Client: A tyrosine in a target loop lies against the binder's second helix, with a histidine and a proline next in the chain. The target is metallo-beta-lactamase domain-containing protein 1, and the binder is a 63-residue minibinder.

Target: MEYKVLIWGYAKKSKSGMRASPATVLIKDKGKKILVDPGANKKKLLNSLKRGGLKPKDIDLIFITHYHPDHILNLNMFPSKVVLDGDTIYDDDLETHFEGKIPGTSIEVVPTPGHANEHASLLLKAKEEIVCVAGDLWWWSDDQKQKTDRASLIDLKDPYVKDEKKLRESRELILSKADYVIPGHGKMFKVEK

Starting binder: DELVARAERIADTDDSSSKYRRIMKIALRRFLSDLEGASEEQAERDKAKIRILLRALEESRED

Computed backbone of the complex, before any changes:
């Protein structure tokens, strides 16, 4: 299994709003190319795919961590591709429930509610390391310092939080399982013991 | 209220024209549901997301 962060997530505040797109991750596993959180910046996504010799048609599956618009607006670039959220596969007009792993891959899907009720994260097992594509379990704006000690990670404020208790529980779960985390907005960090 | 009424109407429209529009409507329904019990500040943030989704749905209309 291989992965590459095509776009590091960003969130730039302004008086009138926020310019944001999440970490967009390409995973290659068992002959499939999985794109996680296609984001909201079409030009950046096309350029990142092109640098890897890819076009949107070369993607096999799309996974979304949750339904916030900055994670899903680019879905229109993939009109014929299968889309998964944390428990449902959308294949044209067919909806199929699934649990555990993304079908046909070794990628584990973990429910991680709190930021959004439907939120889910991915665990990637690369040899002896576990990498979490976390989505918005953690996100920082561009002007925040990214503190990655355990207490700071557990207590990080989320102004969009839906359920603070569930968010805390989801964060604790992922920190117990992962060696590295790719946040929704910000840079990858190593989980300290 | 006009934003919410419009969003509810569009979310309930059975146009089934594309998977993209269907997924955007799922997202729209989730944010509409989130308005129930939301604080004033949270409701304004959810409405901002609703506006974005409505624009995406309008731009994806098939004429």
């Amino acid at each position: 299994m291989e992965y590459k962060v095509l776009i590091w997530g960003y969130a730039k505040k302004s008086k009138s709003g926020m310019r944001a797109s999440p970490a967009t991750v390409l995973i290659k596993d068992k002959g499939k190319k999985i794109l996680v959180d296609p984001g909201a910046n079409k030009k950046k996504l096309l350029n990142s795919l092109k640098r890897g010799g890819l076009k949107p048609k070369d993607i096999d599956l799309i996974f979304i961590t949750h339904y916030h618009p900055d994670h899903i607006l680019n879905l229109n670039m993939f009109p014929s591709k299968v889309v998964l959220d944390g428990d449902t596969i959308y294949d044209d007009d067919l909806e199929t429930h699934f649990e555990g792993k993304i079908p046909g891959t070794s990628i584990e899907v973990v429910p991680t509610p709190g930021h959004a009720n439907e939120h889910a994260s991915l665990l990637l097992k690369a040899k002896e390391e576990i990498v979490c594509v976390a989505g918005d379990l953690w996100w920082w704006s561009d002007d925040q310092k990214q503190k990655t000690d355990r207490a700071s990670l557990i207590d990080l404020k989320d102004p969009y939080v839906k359920d603070e208790k569930k968010l805390r529980e989801s964060r604790e779960l992922i920190l117990s399982k992962a060696d590295y985390v790719i946040p929704g907005h910000g840079k990858m960090f190593k989980v300290e013991k | 209220d006009e934003l919410v009424a419009r969003a509810e109407r569009i979310a309930d429209t059975d146009d089934s024209s594309s998977k993209y529009r269907r997924i955007m409507k799922i997202a729209l329904r989730r944010f509409l549901s989130d308005l129930e019990g939301a604080s004033e500040e949270q409701a304004e943030r959810d409405k901002a997301k609703i506006r974005i989704l409505l624009r995406a749905l309008e731009e994806s209309r098939e004429d």

Consultant: That is the target's Tyr67, followed by His68 and Pro69. Every structure and outcome here is a computed prediction, untested by experiment. Swaps are always in the binder, and each mutant is compared with the parent, the best design so far.

Client: What consequence does Arg45Tyr have for binding?

Consultant: Essentially none is predicted, so the parent stays. In helix 3, arginine hydrogen-bonds to the target's Pro159 backbone and rests against Pro159 and Tyr160. Tyrosine keeps Tyr160 and bonds to His68 instead, apparently an even trade.

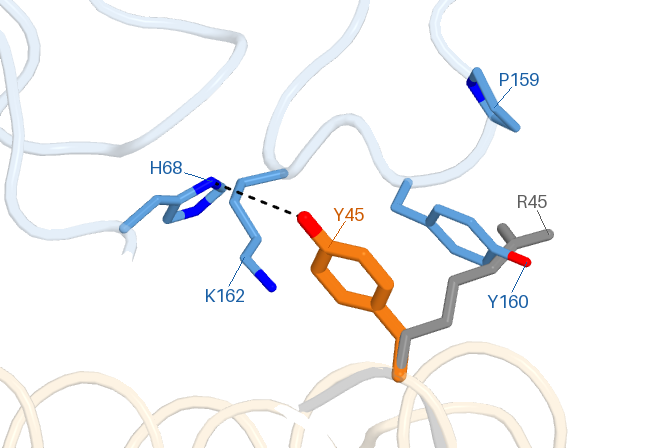
Arg45Tyr near the target's His68, Pro159 and Tyr160, with the old side chain gray, the new one orange and target residues blue. Only one of the repeated predictions is pictured each time, with dashes for its possible hydrogen bonds; the description keeps to bonds found in a majority of the models.

Client: Does Gln42Glu make the association less stable?

Consultant: No, predicted stability is about the same. This helix 3 glutamine only grazes the target's Tyr160 and Val161, and glutamate makes no lasting contact, so little seems at stake.

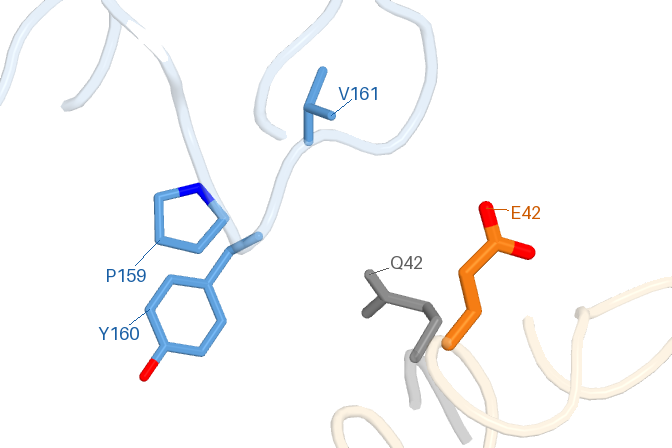
Gln42Glu near the target's Tyr160 and Val161.

Client: Is Lys19Leu likely to gain or lose affinity?

Consultant: It is predicted to gain, and becomes the parent. In helix 2, leucine gives up lysine's hydrogen bond to the target's Lys81 backbone but still lies against Tyr90, whose ring may prefer a nonpolar neighbour. The binder's Arg22 also switches its salt bridge from the target's Glu95 to Asp92.

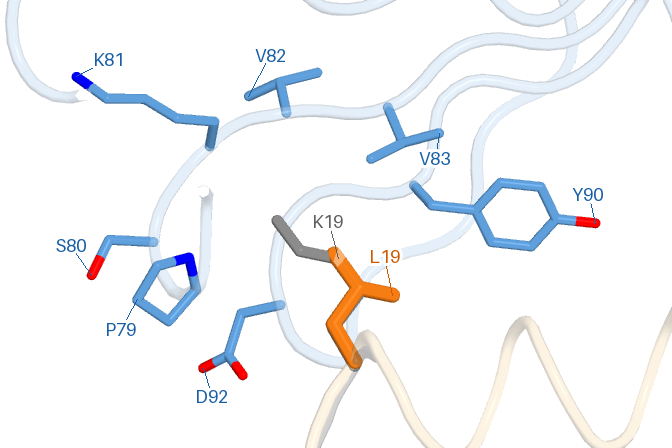
Lys19Leu near the target's Lys81, Val83 and Tyr90.

Client: I'm curious whether Phe31Leu, Asp34Gln and Lys49Ile together hold the target more firmly.

Consultant: No, far less firmly in the prediction. Phe31 in helix 2 covers the target's Tyr67, His68 and Pro69, whereas leucine merely brushes Lys162. Gln34 loses the salt bridge to Lys162, while Ile49 in helix 3 keeps Pro69 and Tyr160 and adds His68. I suspect the missing ring, but the swaps aren't separated.

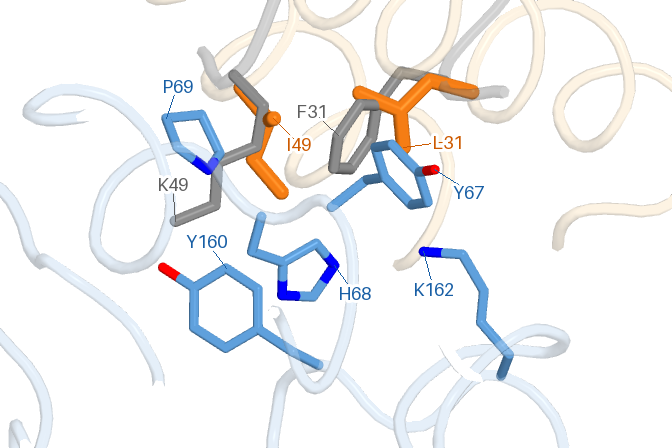
Lys49Ile and Phe31Leu near the target's Tyr67, His68, Pro69 and Tyr160.

Client: Say whether Tyr20Leu with Ala27Met and Asp34Gln raises binding.

Consultant: It doesn't; predicted binding falls sharply. In the parent's helix 2, Tyr20 meets the target's Leu75 and Asn76, Ala27 sits against Tyr67, and Asp34 pairs with Lys162. Methionine might crowd Tyr67, but the mutant has no reliable placement, so contacts can't identify the cause.

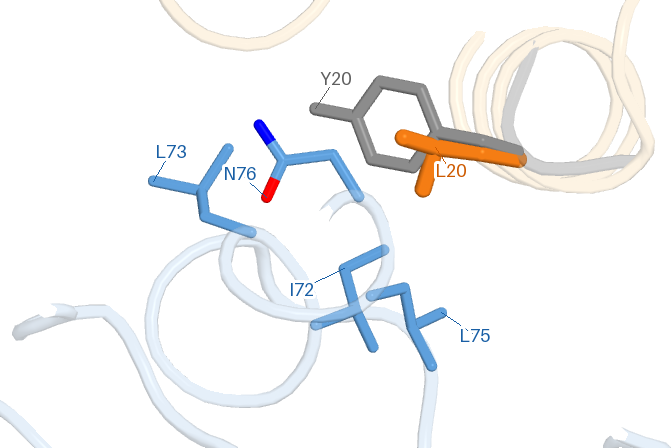
Tyr20Leu, laid onto the parent's pose, near the target's Leu75 and Asn76.

Client: Would Tyr20Leu with Ile26Met and Leu53Phe bind any differently?

Consultant: Yes, much more weakly by prediction. The parent's Ile26 touches the target's Tyr67 and Tyr90, and its Leu53 touches Pro69. The new side chains are all nonpolar, yet no trustworthy pose emerges. Tyr20Leu recurs, which is suggestive without being proof.

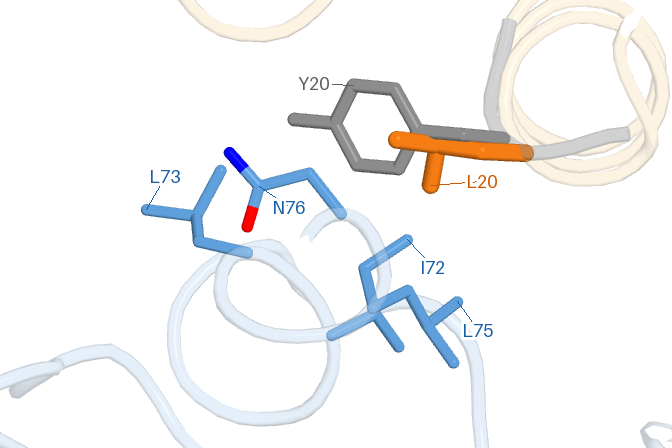
Tyr20Leu near the target's Ile72, Leu73, Leu75 and Asn76.

Client: What do Ala27Ser, Arg45Leu and Lys49Leu together do to binding?

Consultant: Predicted binding becomes stronger, and this mutant is the new parent. Ser27 stays against the target's Tyr67 and adds a hydrogen bond to its backbone. Leu45 loses arginine's hydrogen bond but keeps Pro159 and Tyr160, and Leu49 adds His68 to Pro69 and Tyr160. Leucines plausibly suit these rings better than charges do, though the credit belongs to the set.

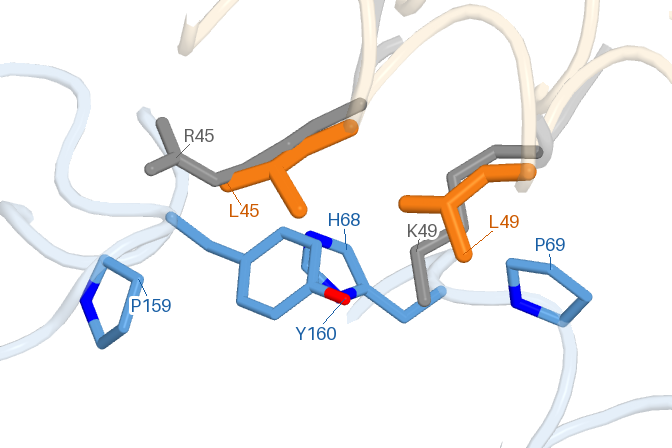
Lys49Leu and Arg45Leu near the target's His68, Pro69, Pro159 and Tyr160.

Client: Is the association less stable with Phe31Gln?

Consultant: Yes, it is modelled as less stable. Phenylalanine now rests on the target's His68 and Pro69, while glutamine only skims Tyr67 and His68. A flexible amide probably can't replace that flat, nonpolar face.

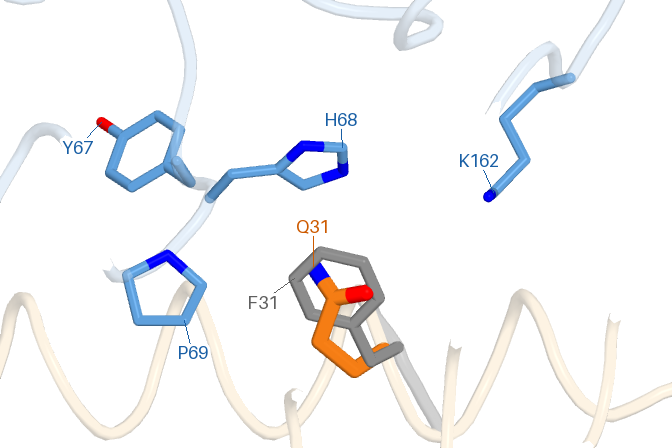
Phe31Gln near the target's Tyr67, His68 and Pro69.

Client: Assess the affinity of the mutant carrying Lys25Thr, Leu45Asn and Leu49Tyr.

Consultant: It is predicted to lose affinity. Position 25 has no persistent target contact either way. Asn45 keeps the target's Tyr160 but loses Pro159, and Tyr49 retains leucine's partners. Thinner nonpolar coverage may matter, but no swap is isolated.

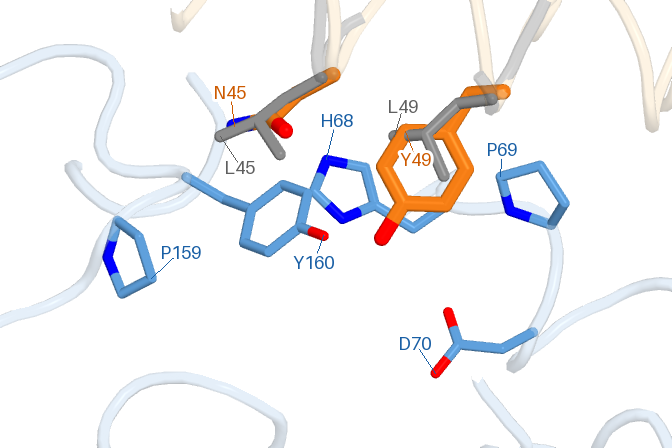
Leu49Tyr and Leu45Asn near the target's His68, Pro69, Pro159 and Tyr160.

Client: Does Asp34Gly leave the target bound more firmly?

Consultant: No, about as firmly in the prediction, and the parent stays. Glycine gives up both the packing and the salt bridge with the target's Lys162. That pairing looks dispensable, so its loss alone is unlikely to explain the Asp34Gln mutants.

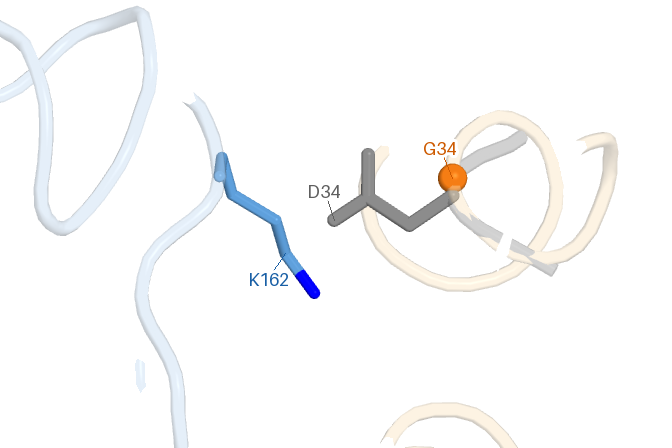
Asp34Gly near the target's Lys162.

Client: Tell me whether Arg30Lys raises binding.

Consultant: It doesn't; computed binding is flat. In helix 2, lysine lies against the target's Tyr67 and Glu118 as arginine does, but without the Glu118 salt bridge. The long side chain's packing may be enough.

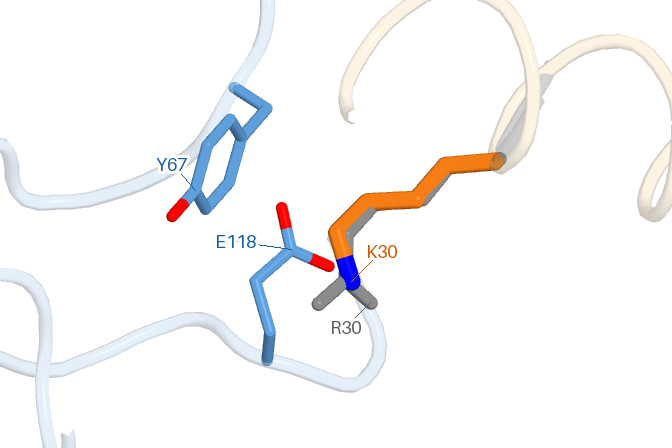
Arg30Lys near the target's Tyr67 and Glu118.

Client: Would Leu49Phe bind any differently from the parent?

Consultant: No, essentially no differently, as modelled. The ring meets the same target residues, His68, Pro69 and Tyr160, while the binder's Leu45 loses Pro159. Extra bulk seems tolerated but unrewarded.

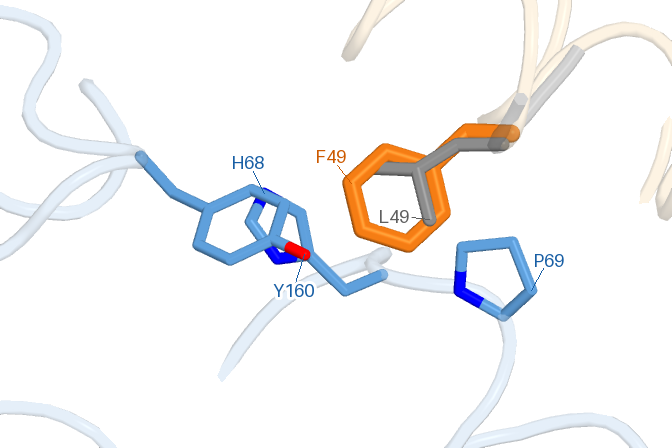
Leu49Phe near the target's His68, Pro69 and Tyr160.

Client: What consequence does Ser27Asp have?

Consultant: Predicted binding becomes far weaker, with no dependable pose. Serine's hydroxyl can donate a hydrogen bond to the target's Tyr67 backbone. Aspartate normally cannot, and it probably forces a charge into a tight space where alanine and serine both fit.

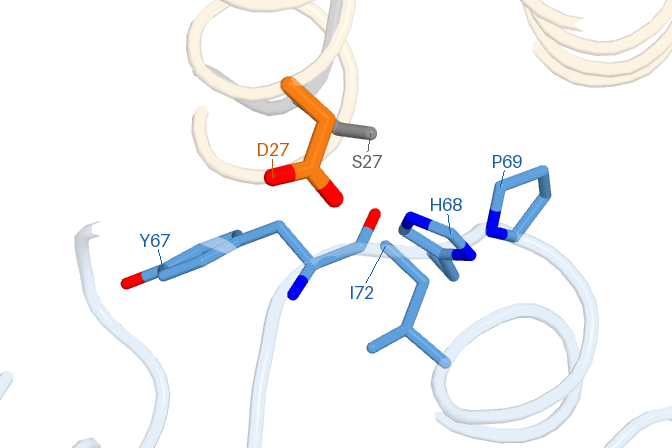
Ser27Asp, laid onto the parent's pose, near the target's Tyr67, His68, Pro69 and Ile72.

Client: Do Ser27Gly, Arg30Lys and Leu49Tyr together destabilize the association?

Consultant: Yes, predicted stability drops. Gly27 loses the hydrogen bond and scarcely reaches the target's Tyr67, Lys30 lacks the Glu118 salt bridge, and Tyr49 loses Tyr160. Since Arg30Lys alone is neutral, suspicion falls on the other swaps; glycine also tends to loosen helices.

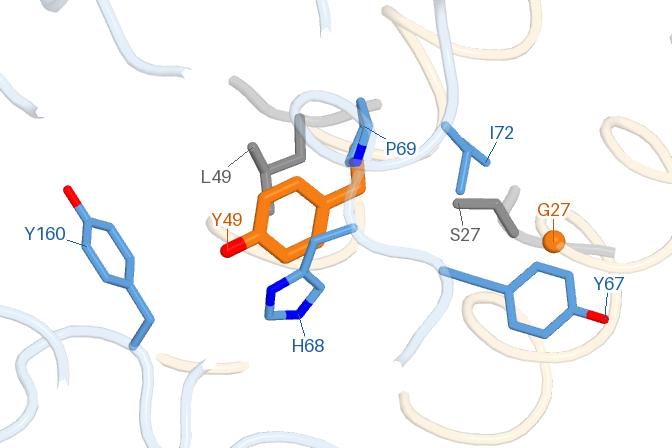
Leu49Tyr and Ser27Gly near the target's Tyr67, His68, Pro69 and Tyr160.

Client: Is Tyr20Gln with Arg22Glu and Gln42Asn likely to gain or lose affinity?

Consultant: A large loss is predicted, and the placement is uncertain. In this parent, Tyr20 bonds to the target's Leu73 backbone and rests on Leu75 and Asn76, Arg22 bonds to the Asp92 backbone, and Gln42 is peripheral. Removing the ring could hurt, as could putting glutamate near the acidic Asp92.

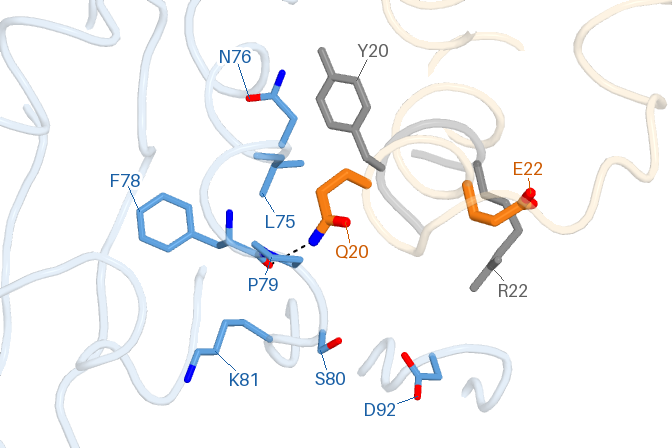
Tyr20Gln and Arg22Glu near the target's Leu75, Asn76 and Asp92.

Client: I'm curious whether Leu28Ile gives a firmer hold.

Consultant: No, the predicted hold is about as firm. Neither side chain at this helix 2 position stays in touch with the target, and the contact shifts elsewhere seem inconsequential.

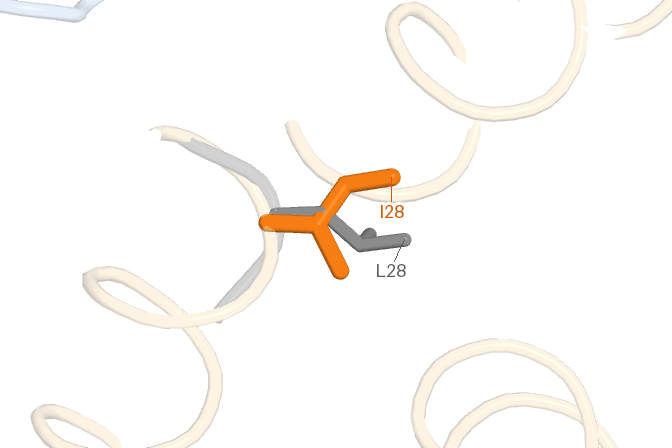
Leu28Ile, with no target residue close enough to draw.

Client: Say whether Phe31Trp raises binding.

Consultant: It doesn't; it greatly lowers predicted binding. Tryptophan keeps the target's His68 but loses Pro69. As leucine and glutamine also miss Pro69, I infer that phenylalanine's particular shape matters, beyond simply being aromatic.

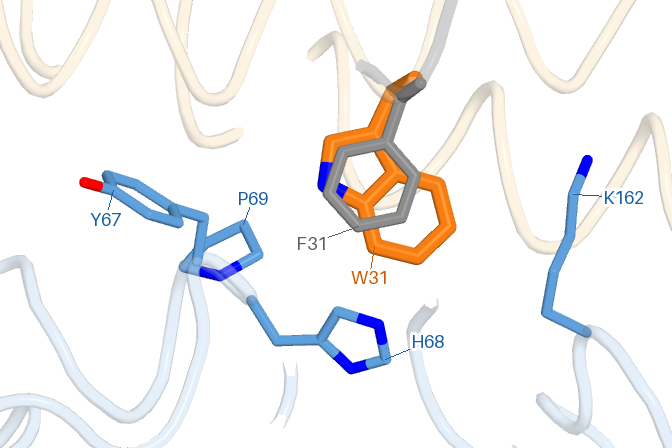
Phe31Trp near the target's His68 and Pro69.

Client: Which design is best overall?

Consultant: The one carrying Lys19Leu, Ala27Ser, Arg45Leu and Lys49Leu. It is predicted to bind far better than the start, with a confidently modelled interface.

Final binder: DELVARAERIADTDDSSSLYRRIMKISLRRFLSDLEGASEEQAELDKALIRILLRALEESRED

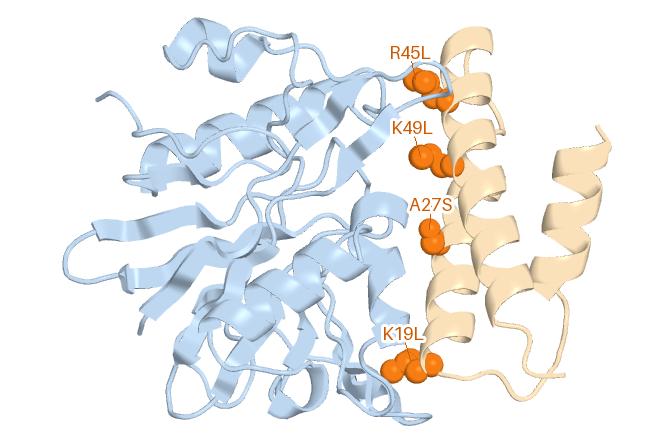
The final complex, with the target pale blue, the binder pale orange and the side chains that differ from the start as orange spheres.

Client: So what does this target want from a binder?

Consultant: The predictions favor close, largely nonpolar coverage of its Tyr67, His68 and Pro69. On binder helix 2, that means phenylalanine at 31, a small uncharged residue such as serine at 27, and leucine at 19 against the target's Tyr90. Binder Tyr20 looks worth keeping, though it is never changed alone. Binder Ile23, Met24 and Ile26 add packing, but their individual worth is unknown.

On helix 3, the predictions favor leucines at 45 and 49, between them covering the target's Pro69, Pro159 and Tyr160, with phenylalanine acceptable at 49. Binder Ile52 and Leu53 also touch Pro69. The salt bridges from binder positions 30 and 34 each appear optional. The swaps to avoid are aspartate at 27 and glutamine or tryptophan at 31. Leucine at 31, glycine at 27 and tyrosine at 49 are also suspect, on evidence from combined swaps only.